Designing an antibody Fv against an Arm DNA-binding domain

A charged surface poses a chemical problem: a binder displaces water from the groups it covers and must offer them suitable partners in return. The site considered here, on an Arm DNA-binding domain-containing protein from Bacteroidota, mixes lysine and arginine with glutamate and small residues, spread over loops and helices. All structures and outcomes below come from computer modelling and, though plausible, have not been checked by experiment.

Target sequence: MKTKTSLLFYLKKPKNYQKGPVPIYLRITVESKRAEFITGRECEPGRWNAVAGRVTGAKEAVKSVNVYLGNLEQQLLDNGRDNQKQVSERRS

Starting design: VH: EVQLVESGGGLVQPGGSLRLSCAASGFTLTSYDMDWVRQAPGKGLEWVADVEKGGTIKIYNQRFKGRFTLSVDRSKNTLYLQMNSLRAEDTAVYYCARESSTVDYLLYWGQGTLVTVSS VL: DIQMTQSPSSLSASVGDRVTITCKASQDVGLLLAWYQQKPGKAPKLLIYSASTLQTGVPSRFSGSGSGTDFTLTISSLQPEDFATYYCQQYNAYPYTFGQGTKVEIK

Structure prediction before any mutation:
Amino acid sequence: MKTKTSLLFYLKKPKNYQKGPVPIYLRITVESKRAEFITGRECEPGRWNAVAGRVTGAKEAVKSVNVYLGNLEQQLLDNGRDNQKQVSERRS
Amino acid sequence: EVQLVESGGGLVQPGGSLRLSCAASGFTLTSYDMDWVRQAPGKGLEWVADVEKGGTIKIYNQRFKGRFTLSVDRSKNTLYLQMNSLRAEDTAVYYCARESSTVDYLLYWGQGTLVTVSS
Amino acid sequence: DIQMTQSPSSLSASVGDRVTITCKASQDVGLLLAWYQQKPGKAPKLLIYSASTLQTGVPSRFSGSGSGTDFTLTISSLQPEDFATYYCQQYNAYPYTFGQGTKVEIK
């Protein structure tokens, strides 16, 4: 049976969130087991594209964050597998 | 208190040059993205240029084809707009604006300085 | 460049009226849209950012809606201080672009 790996970038609002940037988390699911970790980046909810799992906007800082997220995604592809399927399934 | 004060506007002949100043107080200018926006008399708003925080990355509206240049003087906490080869259509009130810290809308605006390009 | 088109260009209204202004983008800008109010002789003032988020200190009679290419600013009950020109602005892509403005005048 082929190993299934799912990847999701999402915003995790802190307890009692009011406003401001929110940490971007990465959830990795391998054969029904989950691991989550903070990416060390953050985003205002109003500029988060949940379908793409990316930050929106024109600024160089936005491009830098998205390059960083893309590099994490590529590392998981190099280590093995269903990350592309998981990303494609979450784009809708 | 955040304040932006533009100066350096005035009457200039076509082909001339003018340097506008935006003196910032109440915050460190290079800690925020800063913009110039202009408004011709009786007309709408037009984005001119942006310097991103840190003061190094500068983006210009292509409409001005390199005639306008941004610079930052950290010691004076001042943003400059150098305008060269001025034309009649450059006649406008020029506003300096500071973006919000986390999203790119224009939160604080100065009072504007009038540039008139006329023979 | 992303073209922003406001409708109407001007309107006349009475105190207490509901006013609706639309803004259309030529390309998808997501939620990266702001609304500004400008009174004669003054700099623009931010009302709404991220399409629908009310800036601190702005009266709750102002609201924004929309995403992508179609956006609306609504004033639920017009007040004397609301007679001004209103601009939308996208900040999704350089160059940042504004709508042509909507002047709201007393009837």

HC and LC denote the binder's heavy and light chains, each numbered sequentially rather than by an antibody scheme. Every variant is made from, and compared with, the best design so far, called the template.

In the starting model, target K59 forms salt bridges with HC D33, D50 and E99 and hydrogen bonds with LC Y94 and Y96. Target R47 pairs with HC D104 and rests against LC L32. In CDR-H3, HC T102 and V103 lie against target E44.

Variant 1. HC E52D with LC Y94E is predicted to be strongly deleterious. In the template, HC E52 lies against target K59 and E60 and hydrogen-bonds to the E60 backbone, while LC Y94 covers target A58 and hydrogen-bonds to K59. The mutations shorten one side chain and replace an aromatic ring with an acid. No reliable bound structure emerges, and this pair alone cannot show which mutation is responsible.

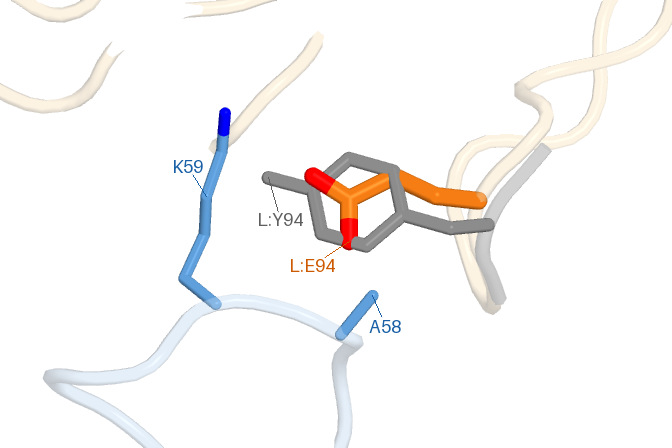
LC Y94E near target A58 and K59, with the variant overlaid on the template's pose, the old side chain gray, the new one orange and target residues blue. These views use one predicted model apiece and draw its polar contacts as dashes; the text counts only contacts that most of the models share.

Variant 2. With HC V103Q and LC L31S, predicted binding is reduced. Glutamine keeps valine's contact with target E44 and also reaches target R47, but neighbouring HC T102 loses its backbone hydrogen bond to R47. Serine in CDR-L1 only grazes target G46, as leucine did. Both mutations replace nonpolar groups with polar ones, perhaps at a cost in desolvation, but their effects cannot be separated.

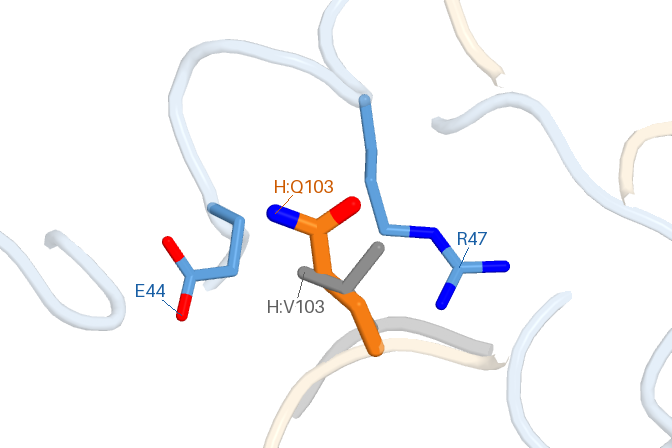
HC V103Q beside target E44 and R47.

Variant 3. HC E52V is predicted to be neutral. Valine gives up the glutamate's packing and its hydrogen bond to the target E60 backbone. HC D33 also stops packing against target K59, HC I57 leaves E60, and HC T102 loses its bond to R47. These losses do not explain the unchanged result, though it suggests that this CDR-H2 glutamate is dispensable. The template stays.

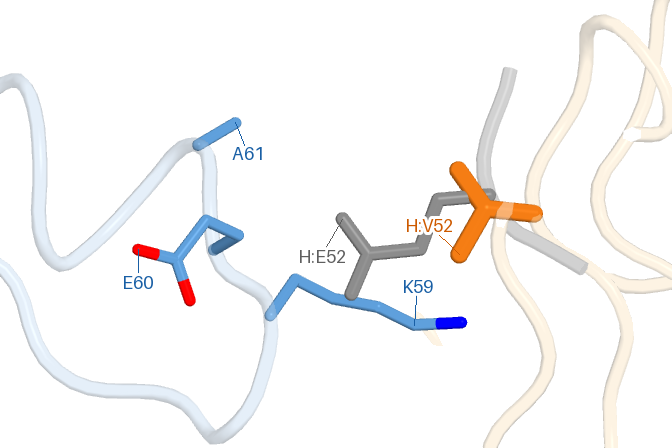
HC E52V with target K59, E60 and A61.

Variant 4. LC L32Y/Y94F is expected to reduce affinity sharply. LC L32 normally fits against target R47 and T56, where a tyrosine may be too bulky. Phenylalanine at LC 94 keeps the ring but lacks the hydroxyl that bonds to target K59. Either could matter, and the model cannot place the variant with confidence.

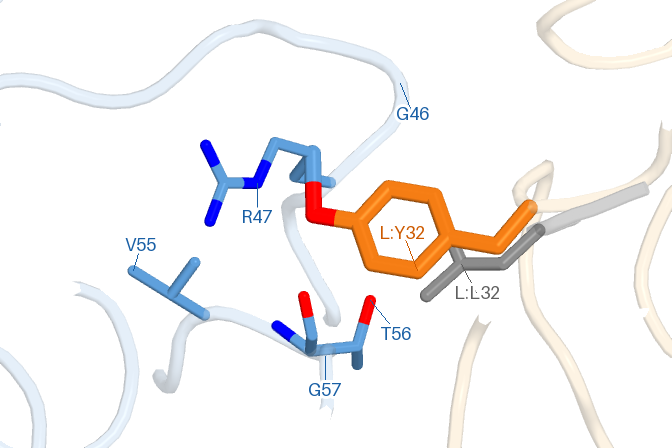
LC L32Y among target G46, R47, V55, T56 and G57.

Variant 5. Predicted binding is greatly reduced by HC D33H with LC Y96H. Both original residues engage target K59, the aspartate through a salt bridge and the tyrosine through a hydrogen bond. Histidine offers no negative charge and has a shorter reach than tyrosine, so the pair plausibly disrupts the lysine's surroundings. No dependable complex is available to confirm this.

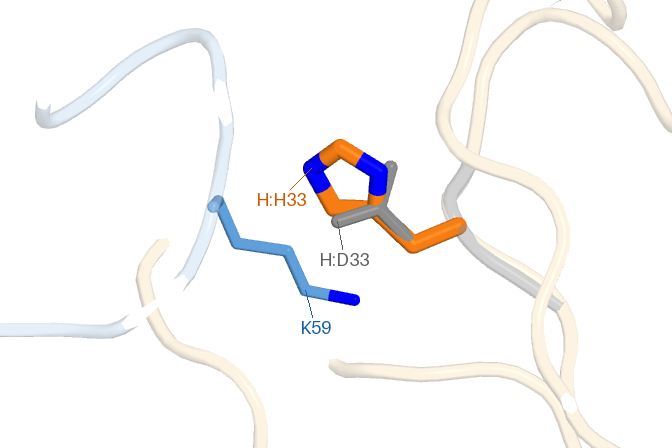
HC D33H near target K59, with the variant overlaid on the template's pose.

Variant 6. LC T56A leaves predicted binding unchanged. This CDR-L2 threonine only brushes target K19, and alanine makes no lasting contact. There seems to be little to lose at this edge of the interface, and the mutation is not adopted.

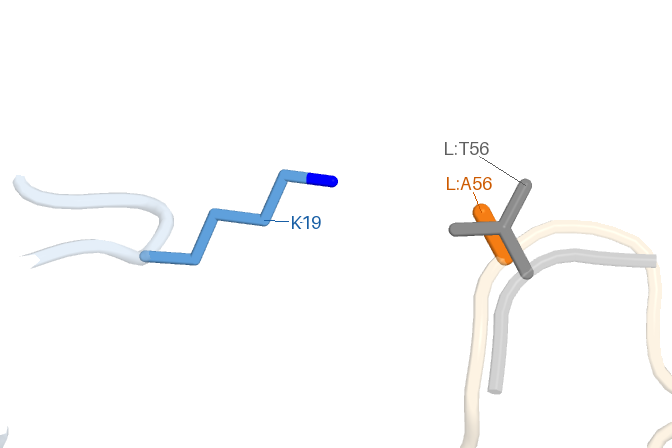
LC T56A near target K19.

Variant 7. For HC V103D, the predicted effect is neutral. Aspartate stays against target E44 and adds a salt bridge to target R47. HC D104 gains a salt bridge to target K59, and LC Y91 a backbone hydrogen bond to R47. Against this, HC T102 loses its bond to R47, LC L32 leaves target T56, and LC N92 loses its backbone bond to target A58. The gains and losses appear to cancel, so valine remains.

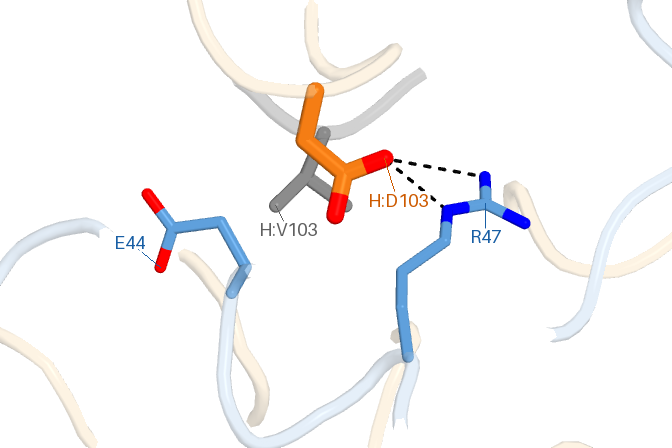
HC V103D with target E44 and R47.

Variant 8. LC Y94E alone is predicted to be strongly deleterious. The tyrosine's contacts with target A58 and K59 give way to a model with no trustworthy binding mode. This mutation is therefore sufficient to account for variant 1. An acid near a lysine looks attractive, but K59 already has acidic partners, and glutamate probably cannot replace the ring's packing or its precisely placed hydroxyl.

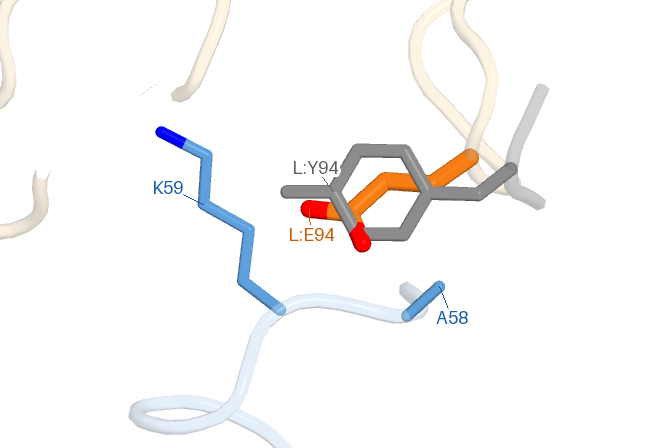
LC Y94E with target A58 and K59.

Variant 9. Predicted binding is unchanged with LC T56I/A93V. Isoleucine barely reaches target K19, and valine in CDR-L3 barely reaches target A58, just as their predecessors did. The added nonpolar bulk finds no new packing, and the template is retained.

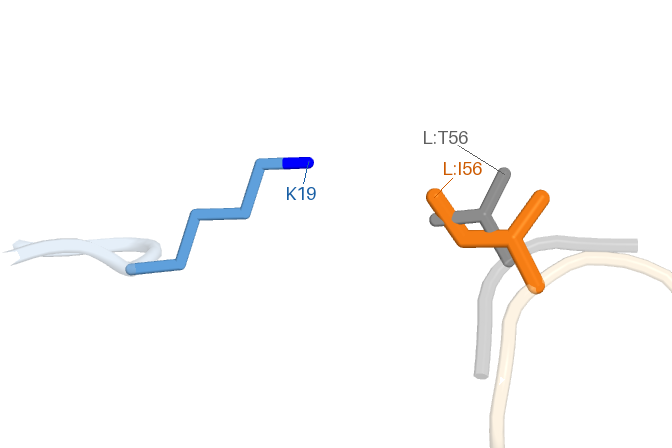
LC T56I near target K19.

Variant 10. LC Y91F is predicted to be beneficial. Either ring makes only glancing contact with target G57 and A58. Elsewhere, HC E52 gains a hydrogen bond to the target A61 backbone and LC Y96 packs against target K59. HC D33 loses its packing on K59, and the backbone bonds from HC T102 and LC N92 to the target disappear. Removing the hydroxyl may let nearby loops settle differently, but the contacts give no clear explanation. This variant becomes the template.

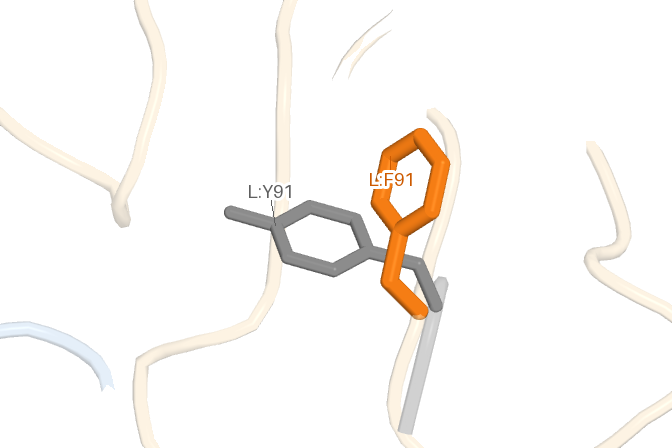
LC Y91F, with no target residue close enough to be drawn.

Variant 11. HC D33S with LC G30N is expected to enhance affinity. Serine gives up the salt bridge to target K59 and scarcely touches it, while asparagine in CDR-L1 packs against target T56, where glycine had no stable contact. Hydrogen bonds from LC Y94 and Y96 to K59 strengthen their presence in the model, although Y94 no longer packs against it, and HC E52 loses its packing on target E60 and its bond to A61. The gain may reflect the new asparagine contact, less crowding of acids around K59, or both. The two mutations are carried forward together.

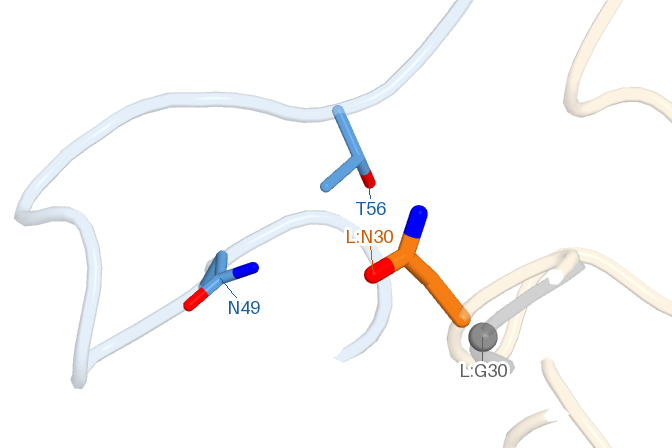
LC G30N beside target N49 and T56.

Variant 12. HC V103I with LC L32V is predicted to be deleterious. In this template, HC V103 contacts both target E44 and R47, whereas isoleucine keeps only E44. Shortening LC L32 turns its packing against target R47 and T56 into marginal contact. Both mutations uncover the arginine, a likely reason for the loss, although neither is tested alone.

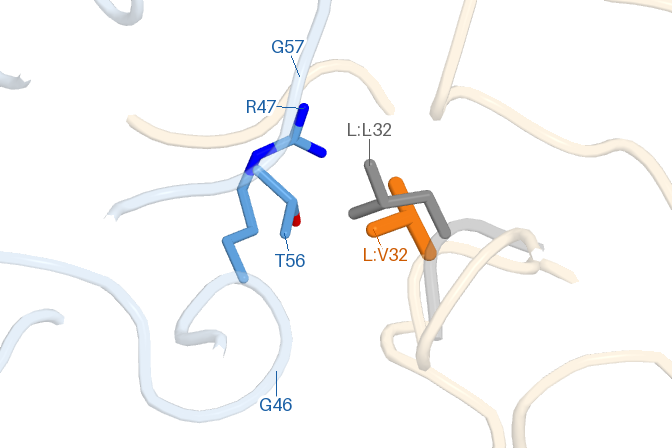
LC L32V with target G46, R47, T56 and G57.

Variant 13. LC F91N has a neutral predicted effect. Asparagine skims target G57 and A58 as phenylalanine does, and HC V103 loses contact with target R47. An aromatic ring thus seems unnecessary here, which suggests that the gain in variant 10 came from removing tyrosine rather than from phenylalanine's own packing. The template keeps LC F91.

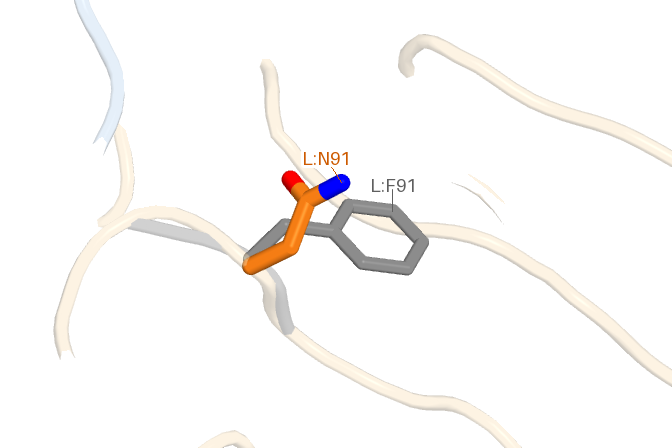
LC F91N, with no target residue near enough to show.

Variant 14. LC Y96L is expected to reduce affinity. Leucine cannot make the tyrosine's hydrogen bond to target K59 and has no persistent target contact. HC V103 also slips from target R47, and a restored backbone bond between LC N92 and target A58 does not compensate. This position probably needs a long side chain with a polar tip that reaches the lysine.

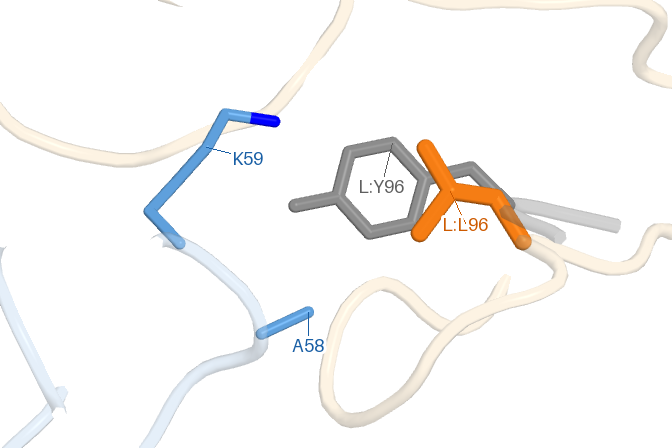
LC Y96L with target A58 and K59.

Variant 15. LC L31D/Y49F reduces predicted binding. Leucine packs against target G46 in this template, but aspartate hardly touches it. Phenylalanine at framework position 49 loses tyrosine's faint contact with target K19. LC L32 also leaves target R47 and HC T102 leaves target P21, while HC E52 regains target E60. As in variant 2, a polar residue at LC 31 accompanies a loss, but the second mutation again prevents firm attribution.

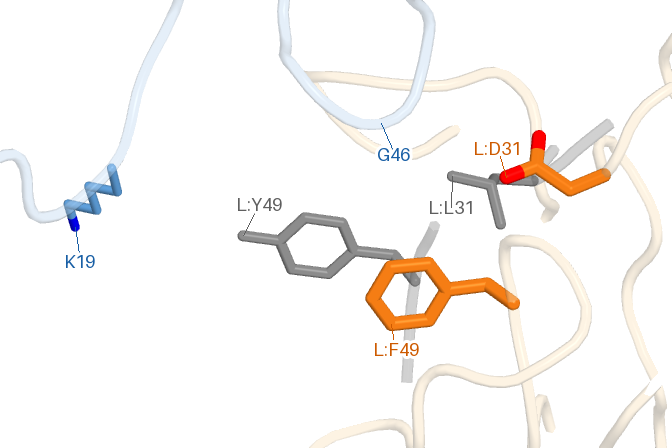
LC L31D/Y49F with target K19 and G46.

The best design overall is variant 11, which carries HC D33S and LC G30N/Y91F. Its predicted binding is greatly improved over the starting design, and the modelled interface is of moderate confidence.

Final design: VH: EVQLVESGGGLVQPGGSLRLSCAASGFTLTSYSMDWVRQAPGKGLEWVADVEKGGTIKIYNQRFKGRFTLSVDRSKNTLYLQMNSLRAEDTAVYYCARESSTVDYLLYWGQGTLVTVSS VL: DIQMTQSPSSLSASVGDRVTITCKASQDVNLLLAWYQQKPGKAPKLLIYSASTLQTGVPSRFSGSGSGTDFTLTISSLQPEDFATYYCQQFNAYPYTFGQGTKVEIK

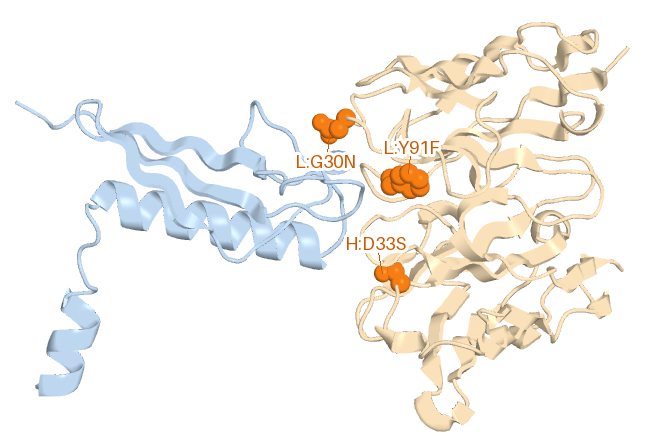
The final complex, with the target pale blue, the binder pale orange and side chains that differ from the start shown as orange spheres.

The predictions favor a binder organised around target K59 and R47. For K59, keep the tyrosines at LC 94 and 96, which have the clearest support from single mutations. The acids at HC D50 and E99 complete this site, although they were never varied. For R47, the favored arrangement is the HC D104 salt bridge flanked by HC V103 and LC L32, with HC T102 engaging target P21 and E44 and LC L31 covering target G46. Serine at HC 33 and asparagine at LC 30 are favored as a pair, and phenylalanine or asparagine serves at LC 91. HC 52 and LC 56 appear tolerant.

The predictions argue against glutamate at LC 94 and leucine at LC 96. Less certainly, since the evidence comes from paired mutations, they disfavor resizing LC L32, making LC L31 polar, or putting histidines around K59. This positively charged site seems to reward well-placed hydrogen bonds and close packing more than additional acids.